The target is formyltetrahydrofolate deformylase.

Target sequence: MPRPGPVATLSPMTTLVLTVVGDDRHGLVAAVADIVGEHGGNWENSELAELAGAFAGIVEISVPDAREAELRAALGRLEGMLSVTVHAGTPTAAAAGERRVTIRVLGNDRPGIVKDVSSTVAAQALSIERMTTETRDAAMAGGRLFEATIVAAVAASVDVDAVRSAVEALATDIQVDVALEV

Starting binder sequence: PSPAERREINAALEQLARDTMAQIIGILEELQRDLEESDPEEALAKGKRKFNETLMGYRVLKRELEYELAAN

Co-folded model of the target and the binder:
């Protein structure tokens, strides 16, 4: 059945709020996004931060009603990555003098966009410290828009233009702004 | 700063990070309860606000301690 226009209608979707705490390991956000996408869900909003060697945050998703139970089970398989884990390690990297970049992304929402953006940013030798995402309806044009703001630490020098180009290459409808903190 | 002062500042940075993460975990646990017991939109807005305020406080204190380490 084709979806009626942009009016929020009879799509049988459930909104879930995830609280995420786990090791700051490569790919945690991508792993969650993969599972959500595999179950027909959308990553709607997130507030994420890294500190003390751990990653913590609030993620808002939507998922078809019929797929909710299996999505919950699949997310449960991330035990040890999504469970409440407090790292007592020495997570205070020598961050004095470490620079930050702010990456703003705007484009059409689509399955896999959060995974693609986060994986691309990680591939640029950037450590994501904070990521905020939001989706909204594009009232005049129809469809949905995706917006992300990412704050990442730079371990060495960074080529701002290379970062922008890598993220823009994910699709022709993606606009990216990269600002280096001085 | 002296070697002893540097050790104290580094210990304070480590403790600050641990204390902040514990606060964040508590905020997330409170959010989970609030989502079950109150208006979900109000609960989510409150949880996000507390999360962001805690991180802002952390960043300010972290910067102050890092200035002490870097002082000439």

All structures and changes in binding described here are computational predictions, not measurements.

What happens if the binder's Arg63, which sits in helix 2 and has no steady contact with the target, is changed by Arg63His? The edit is expected to help. His63 hydrogen-bonds to the target's Asp109 and rests against Ile113, Val114 and Phe146. Elsewhere, binder Asn52 gains a hydrogen bond to target Glu47, while binder Arg59 and Tyr67 reach target Met131 and Asp109, respectively. A compact polar ring probably suits this spot, where an acid lies beside hydrophobic side chains. This variant becomes the template, the best design so far, on which edits are made and against which they are judged.

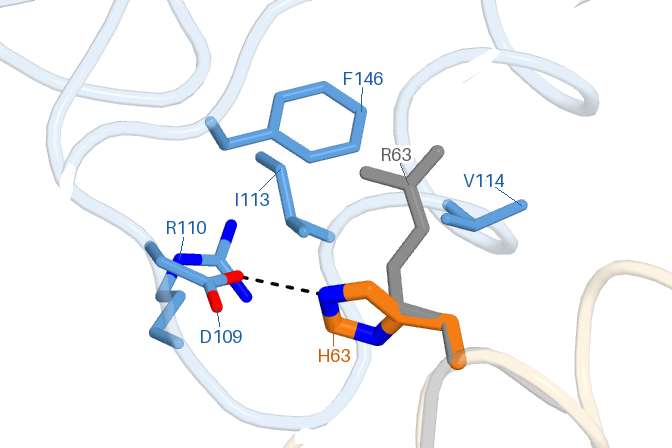
Arg63His, with the old binder laid onto the new pose, the old side chain gray, the new one orange, and target Asp109, Ile113, Val114 and Phe146 blue. Dashes in these pictures mark polar contacts in a single prediction; some don't hold up in repeat predictions, and the text doesn't count them.

How does Met21Ile with Lys48Leu fare, given that Met21 in helix 1 touches target Leu51, Ala54, Phe55 and Ala56, and Lys48 in helix 2 touches target Glu47 and forms a salt bridge with Glu60? Binding is expected to stay about the same, so the template stands. Ile21 reaches only target Leu51, Leu48 lies against target Glu47 and Ile58, and binder Asn52 loses its hydrogen bond. New hydrophobic contact may offset the lost polar interactions, but the contacts do not fully explain the tie.

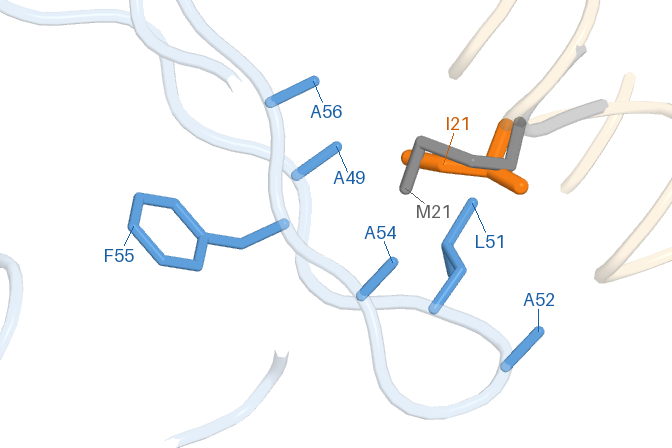
Met21Ile beside target Leu51, Ala54, Phe55 and Ala56.

Binder Leu31 in helix 1 meets target Thr19 and Ile58, and Val60 in helix 2 meets target Val114 and Lys115. What do Leu31Met and Val60Ala do together? They are expected to make little difference, and neither is kept. Met31 holds on to Ile58 alone, while Ala60 retains both partners. Binder Asn52 gains a hydrogen bond to the backbone of target Ile128 and His63 loses target Phe146, so small gains and losses may cancel.

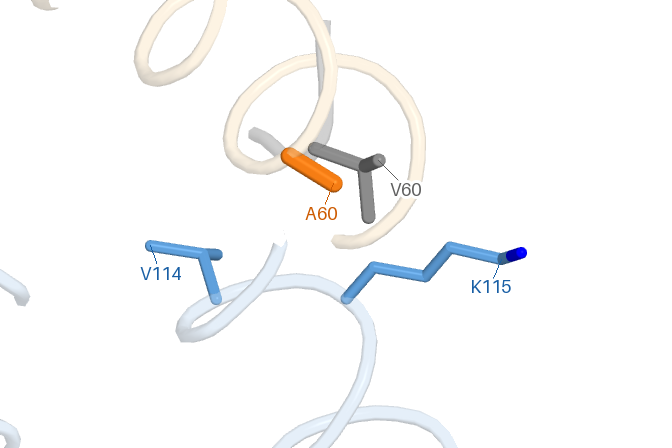
Val60Ala, from the paired variant, near target Val114 and Lys115.

What about Val60Ala alone, at that same contact with target Val114 and Lys115? No real change is expected, and the template keeps its valine. Alanine now touches only Lys115, which suggests that valine's extra carbons contribute little.

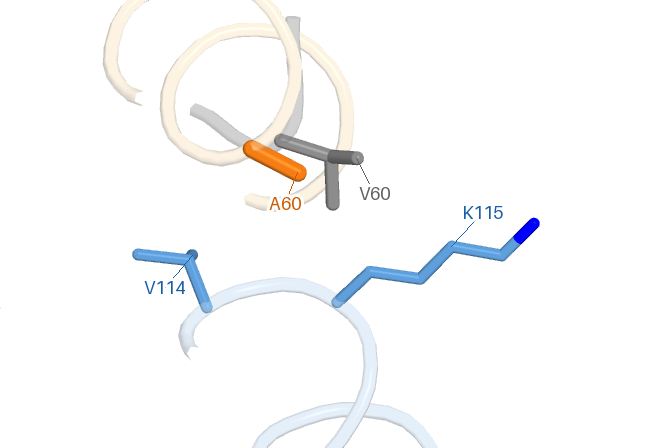
Val60Ala near target Val114 and Lys115.

In helix 2, Phe51 lies across target Glu47, Leu48, Ala49, Ala56 and Gly57, and Asn52 hydrogen-bonds to target Glu47. What follows from Phe51Leu with Asn52Ile? The pair is expected to help, and both edits enter the template. The binder's Leu51 contacts target Glu47 and Ile58, while Ile52 trades the hydrogen bond for packing against target Ile128 and Glu129. Binder Glu41 also reaches target Thr90, and His63 loses target Phe146. Aliphatic side chains may fit these strands better, though neither edit can be credited separately.

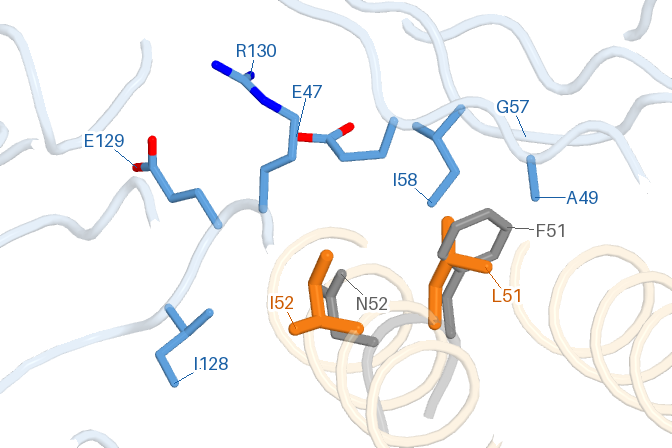
Phe51Leu and Asn52Ile among target Glu47, Ile58, Ile128 and Glu129.

Where do Leu28Glu and Ile52Tyr lead, when Leu28 in helix 1 covers target Ala56, Gly57 and Ile58, and Ile52 leans on target Ile128 and Glu129? This variant is expected to hurt binding greatly and is dropped. The binder cannot be placed reliably on the target, so there are no new contacts to read. Burying a charge on a hydrophobic strand is a plausible cause, as is crowding by the larger tyrosine.

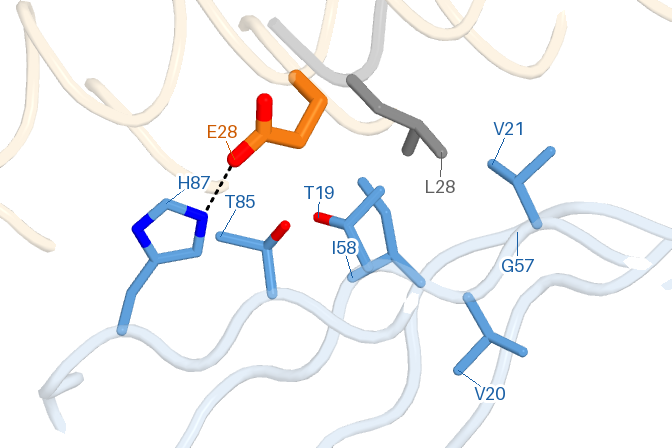
Leu28Glu with target Thr19, Val21, Gly57 and Ile58.

What if Val60Ser puts a small polar side chain where valine touches target Val114 and Lys115? The expected effect is neutral, leaving the template as it is. Serine keeps contact with Val114 only. Like alanine, it suggests that this position depends little on hydrophobic bulk.

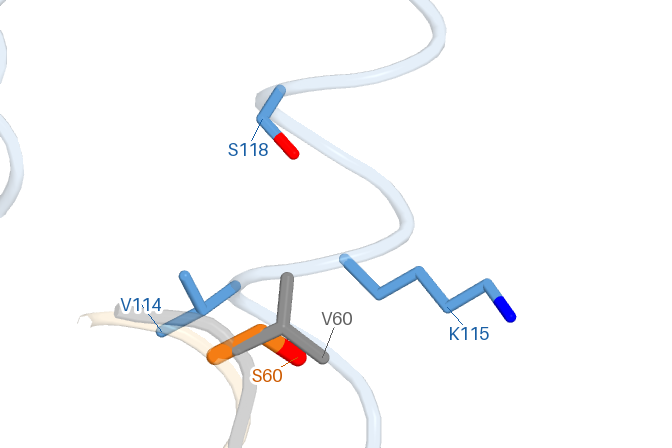
Val60Ser next to target Val114, Lys115 and Ser118.

Glu41, near the start of helix 2, touches target Thr90, while Arg59 farther along lies against target Met131 and hydrogen-bonds to its backbone. How do Glu41Ala and Arg59Met compare? Together they are expected to help, and both are carried forward. Ala41 only grazes Thr90, Met59 settles on Met131 and Thr132, and binder Pro40 gains contact with target Gly89. Methionine's nonpolar packing may outweigh the lost hydrogen bond, or the smaller alanine may let the helix approach the target's loop.

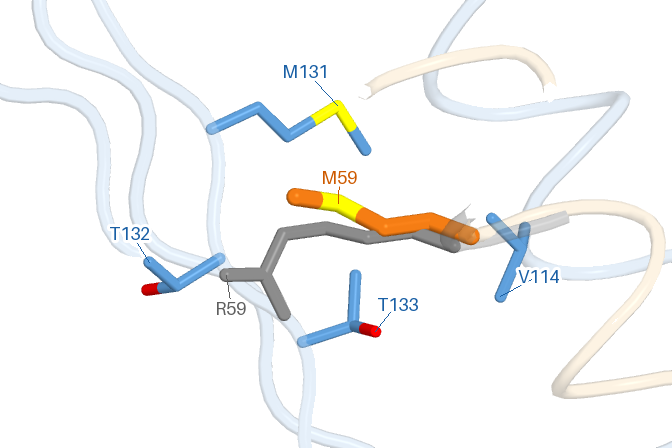
Arg59Met alongside target Val114, Met131, Thr132 and Thr133.

With binder Leu31 on target Ile58 and Val60 on target Val114 and Lys115, what comes of Leu31Phe plus Val60Leu? The combination is expected to hurt and is set aside. Phe31 adds target Val17 and Thr19, and Leu60 keeps valine's partners. Despite some gains elsewhere, binder Leu35 leaves target Val17, Glu36 loses its hydrogen bond to target His87, and Pro40 leaves target Gly89. Since position 60 has tolerated other changes, the likelier cause is the ring displacing its neighbors.

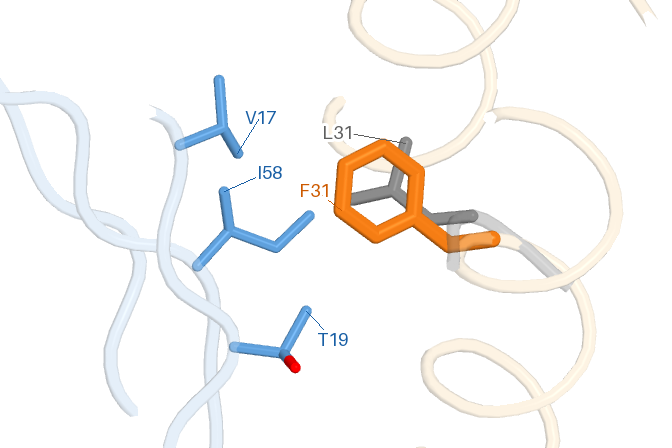
Leu31Phe facing target Val17, Thr19 and Ile58.

What does Pro40Gln do at the start of helix 2, where proline rests on target Gly89? It is expected to hurt, so proline stays. Gln40 makes only glancing contact with target Ala88 and Thr90. Binder Glu36 loses its hydrogen bond to target His87, although Gln32 gains one to target Thr85. Proline's rigid ring probably helps position this end of the binder against the loop.

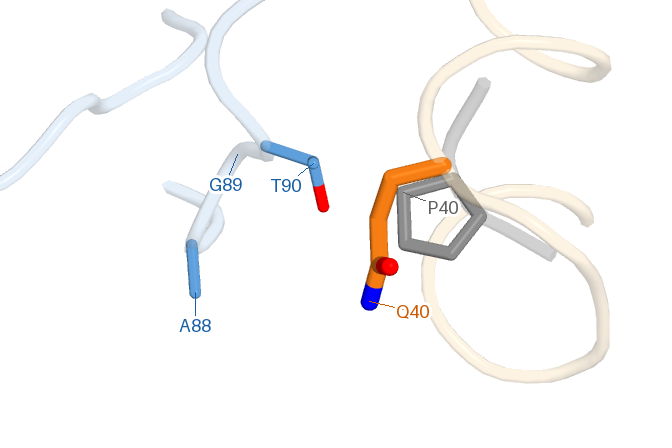
Pro40Gln by target Ala88, Gly89 and Thr90.

Binder Lys48 touches target Glu47 and pairs with Glu60, whereas the binder's Glu68, late in helix 2, has no regular partner. What is the effect of Lys48Arg with Glu68Met? Expected binding is essentially unchanged, and so is the template. Arg48 forms salt bridges with both target glutamates and touches Asn45, while Met68 remains unengaged. Binder Ala17 gains target Leu51, and Leu44 loses target Glu60. The added salt bridge may only repay the cost of taking its charges out of water.

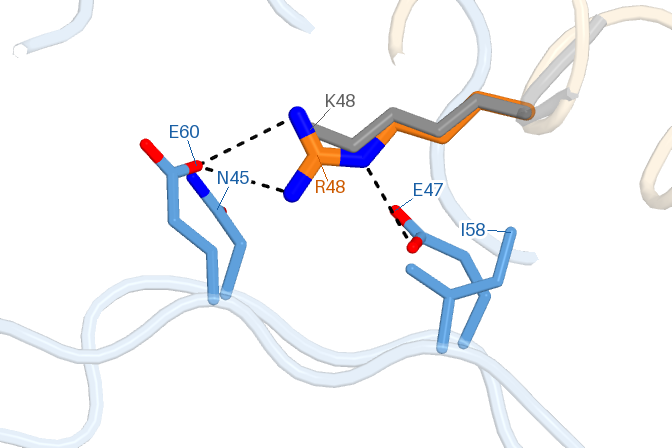
Lys48Arg amid target Asn45, Glu47, Ile58 and Glu60.

How does His63Phe fare, replacing a ring that hydrogen-bonds to target Asp109 and touches Ile113 and Val114? The swap is expected to hurt, and histidine is retained. Phe63 keeps the hydrophobic partners but cannot hydrogen-bond to Asp109, and binder Tyr67 loses target Arg110. Taken with arginine's showing, this suggests that the site favors a compact shape and a hydrogen bond together.

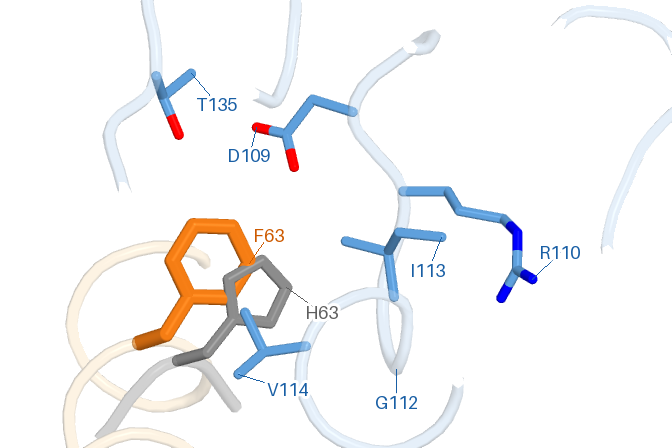
His63Phe with target Asp109, Arg110, Ile113 and Val114.

Ala17 in helix 1 touches the target's loop residue Ala52, and binder Val60 still meets target Val114 and Lys115. What do Ala17Lys and Val60Phe bring? They are expected neither to help nor to hurt, and are not adopted. Lys17 stays on Ala52, and Phe60 touches only Lys115. Binder His63 and Glu64 pick up target Phe146 and Pro111, respectively, while Met56 loses target Ser118. Both edited positions seem to have room for larger side chains.

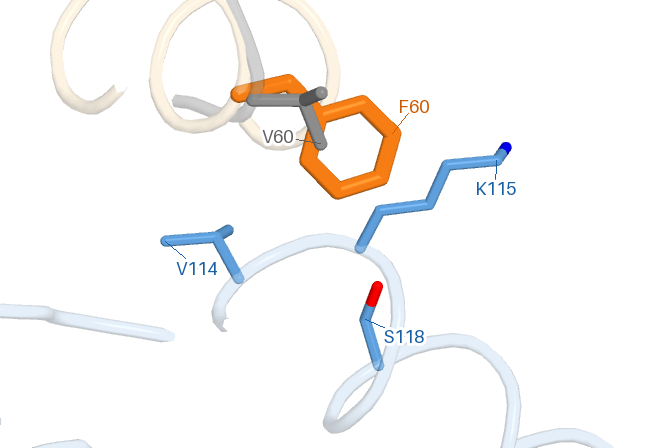
Val60Phe beside target Val114, Lys115 and Ser118.

What happens with Ala41Met and Leu55Phe in helix 2, where Ala41 skims target Thr90 and Leu55 sits on target Ala49? The pair is expected to hurt substantially, and the template takes neither. Met41 brushes target Pro91 and Thr92, and Phe55 still contacts Ala49. Binder Leu44 gains target Ile58, but Gln32 and Glu36 lose target His87, and Pro40 loses target Gly89. Either larger side chain could be levering the binder away from that region.

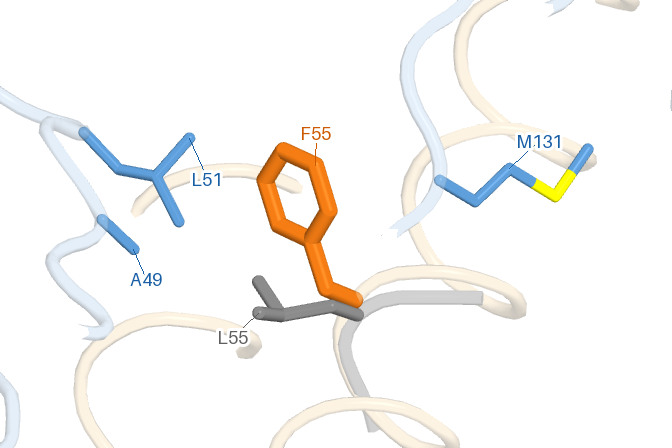
Leu55Phe near target Ala49, Leu51 and Met131.

Leu35 in helix 1 contacts target Val17 and His87, while Glu66 in helix 2 makes no lasting target contact. Where do Leu35Met and Glu66Lys leave the design? They are expected to leave binding much as it was, so the template is unaltered. Met35 keeps both partners and Lys66 finds none. Binder Glu64 gains target Pro111 as Pro40 loses target Gly89. Methionine appears to be an adequate hydrophobic substitute here.

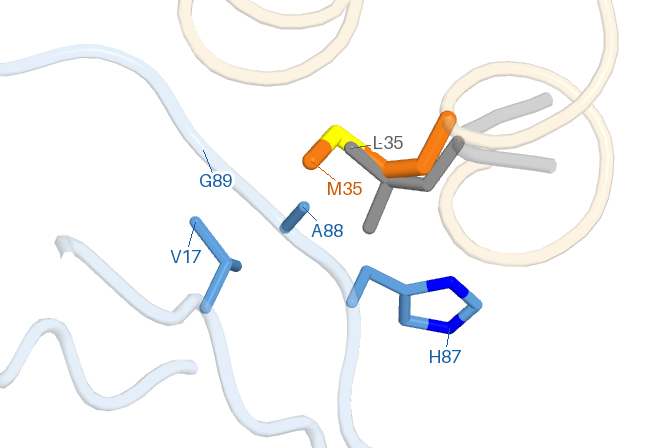
Leu35Met with target Val17, His87, Ala88 and Gly89.

What does Ile24Leu change in helix 1, where isoleucine lies just within reach of target Ala49, Leu51 and Ala56? It is expected to have no appreciable effect and is not kept. Leucine makes the same faint contacts, probably because moving a branch does little to close the gap.

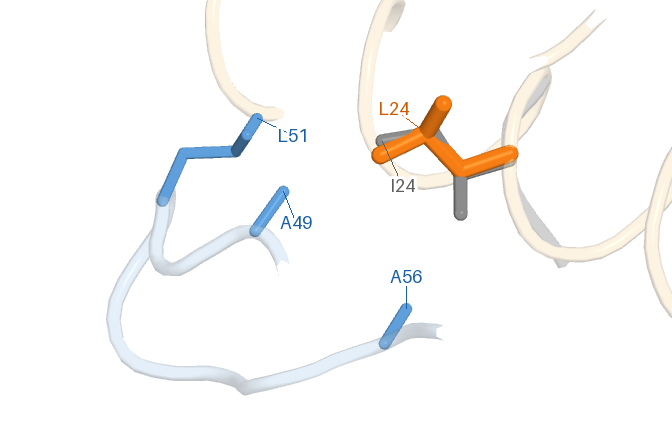
Ile24Leu opposite target Ala49, Leu51 and Ala56.

The best design in the series carries Glu41Ala, Phe51Leu, Asn52Ile, Arg59Met and Arg63His. It is predicted to bind far better than the start, with a confidently modelled interface.

Final binder sequence: PSPAERREINAALEQLARDTMAQIIGILEELQRDLEESDPAEALAKGKRKLIETLMGYMVLKHELEYELAAN

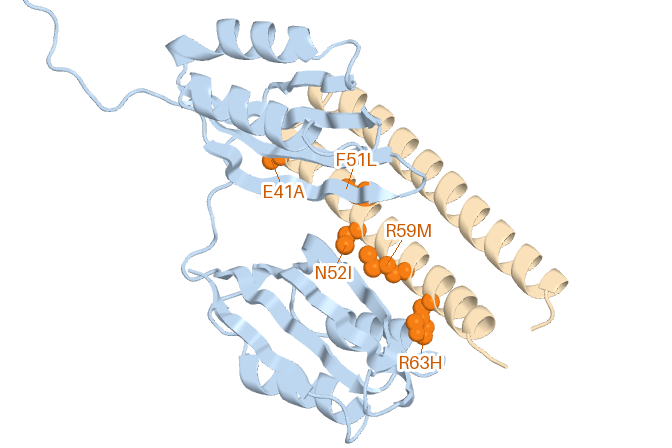
The final complex, with the target pale blue, the binder pale orange and the side chains that differ from the start as orange spheres.

The predictions favor a binder that lays medium-sized hydrophobic side chains along the target's strands: Leu28, Leu31 and Leu51 around target Ile58, Leu55 on target Ala49, Ile52 on target Ile128, and Met59 on target Met131. At one end of the interface they favor histidine at binder position 63, bonded to target Asp109 beside Ile113 and Val114. At the other they favor Pro40 against target Gly89, perhaps aided by a small residue at 41, with binder Glu36 bonded to target His87.

Binder position 60 accepts varied side chains, and the edits tried at 17, 21, 24, 35, 48, 66 and 68, mostly in pairs, leave predicted binding about level. The clearest edits to avoid are phenylalanine at 63 and glutamine at 40. Paired variants also argue against a charge at 28 and added bulk at 31, 41, 52 or 55, although they do not show which edit in each pair is responsible.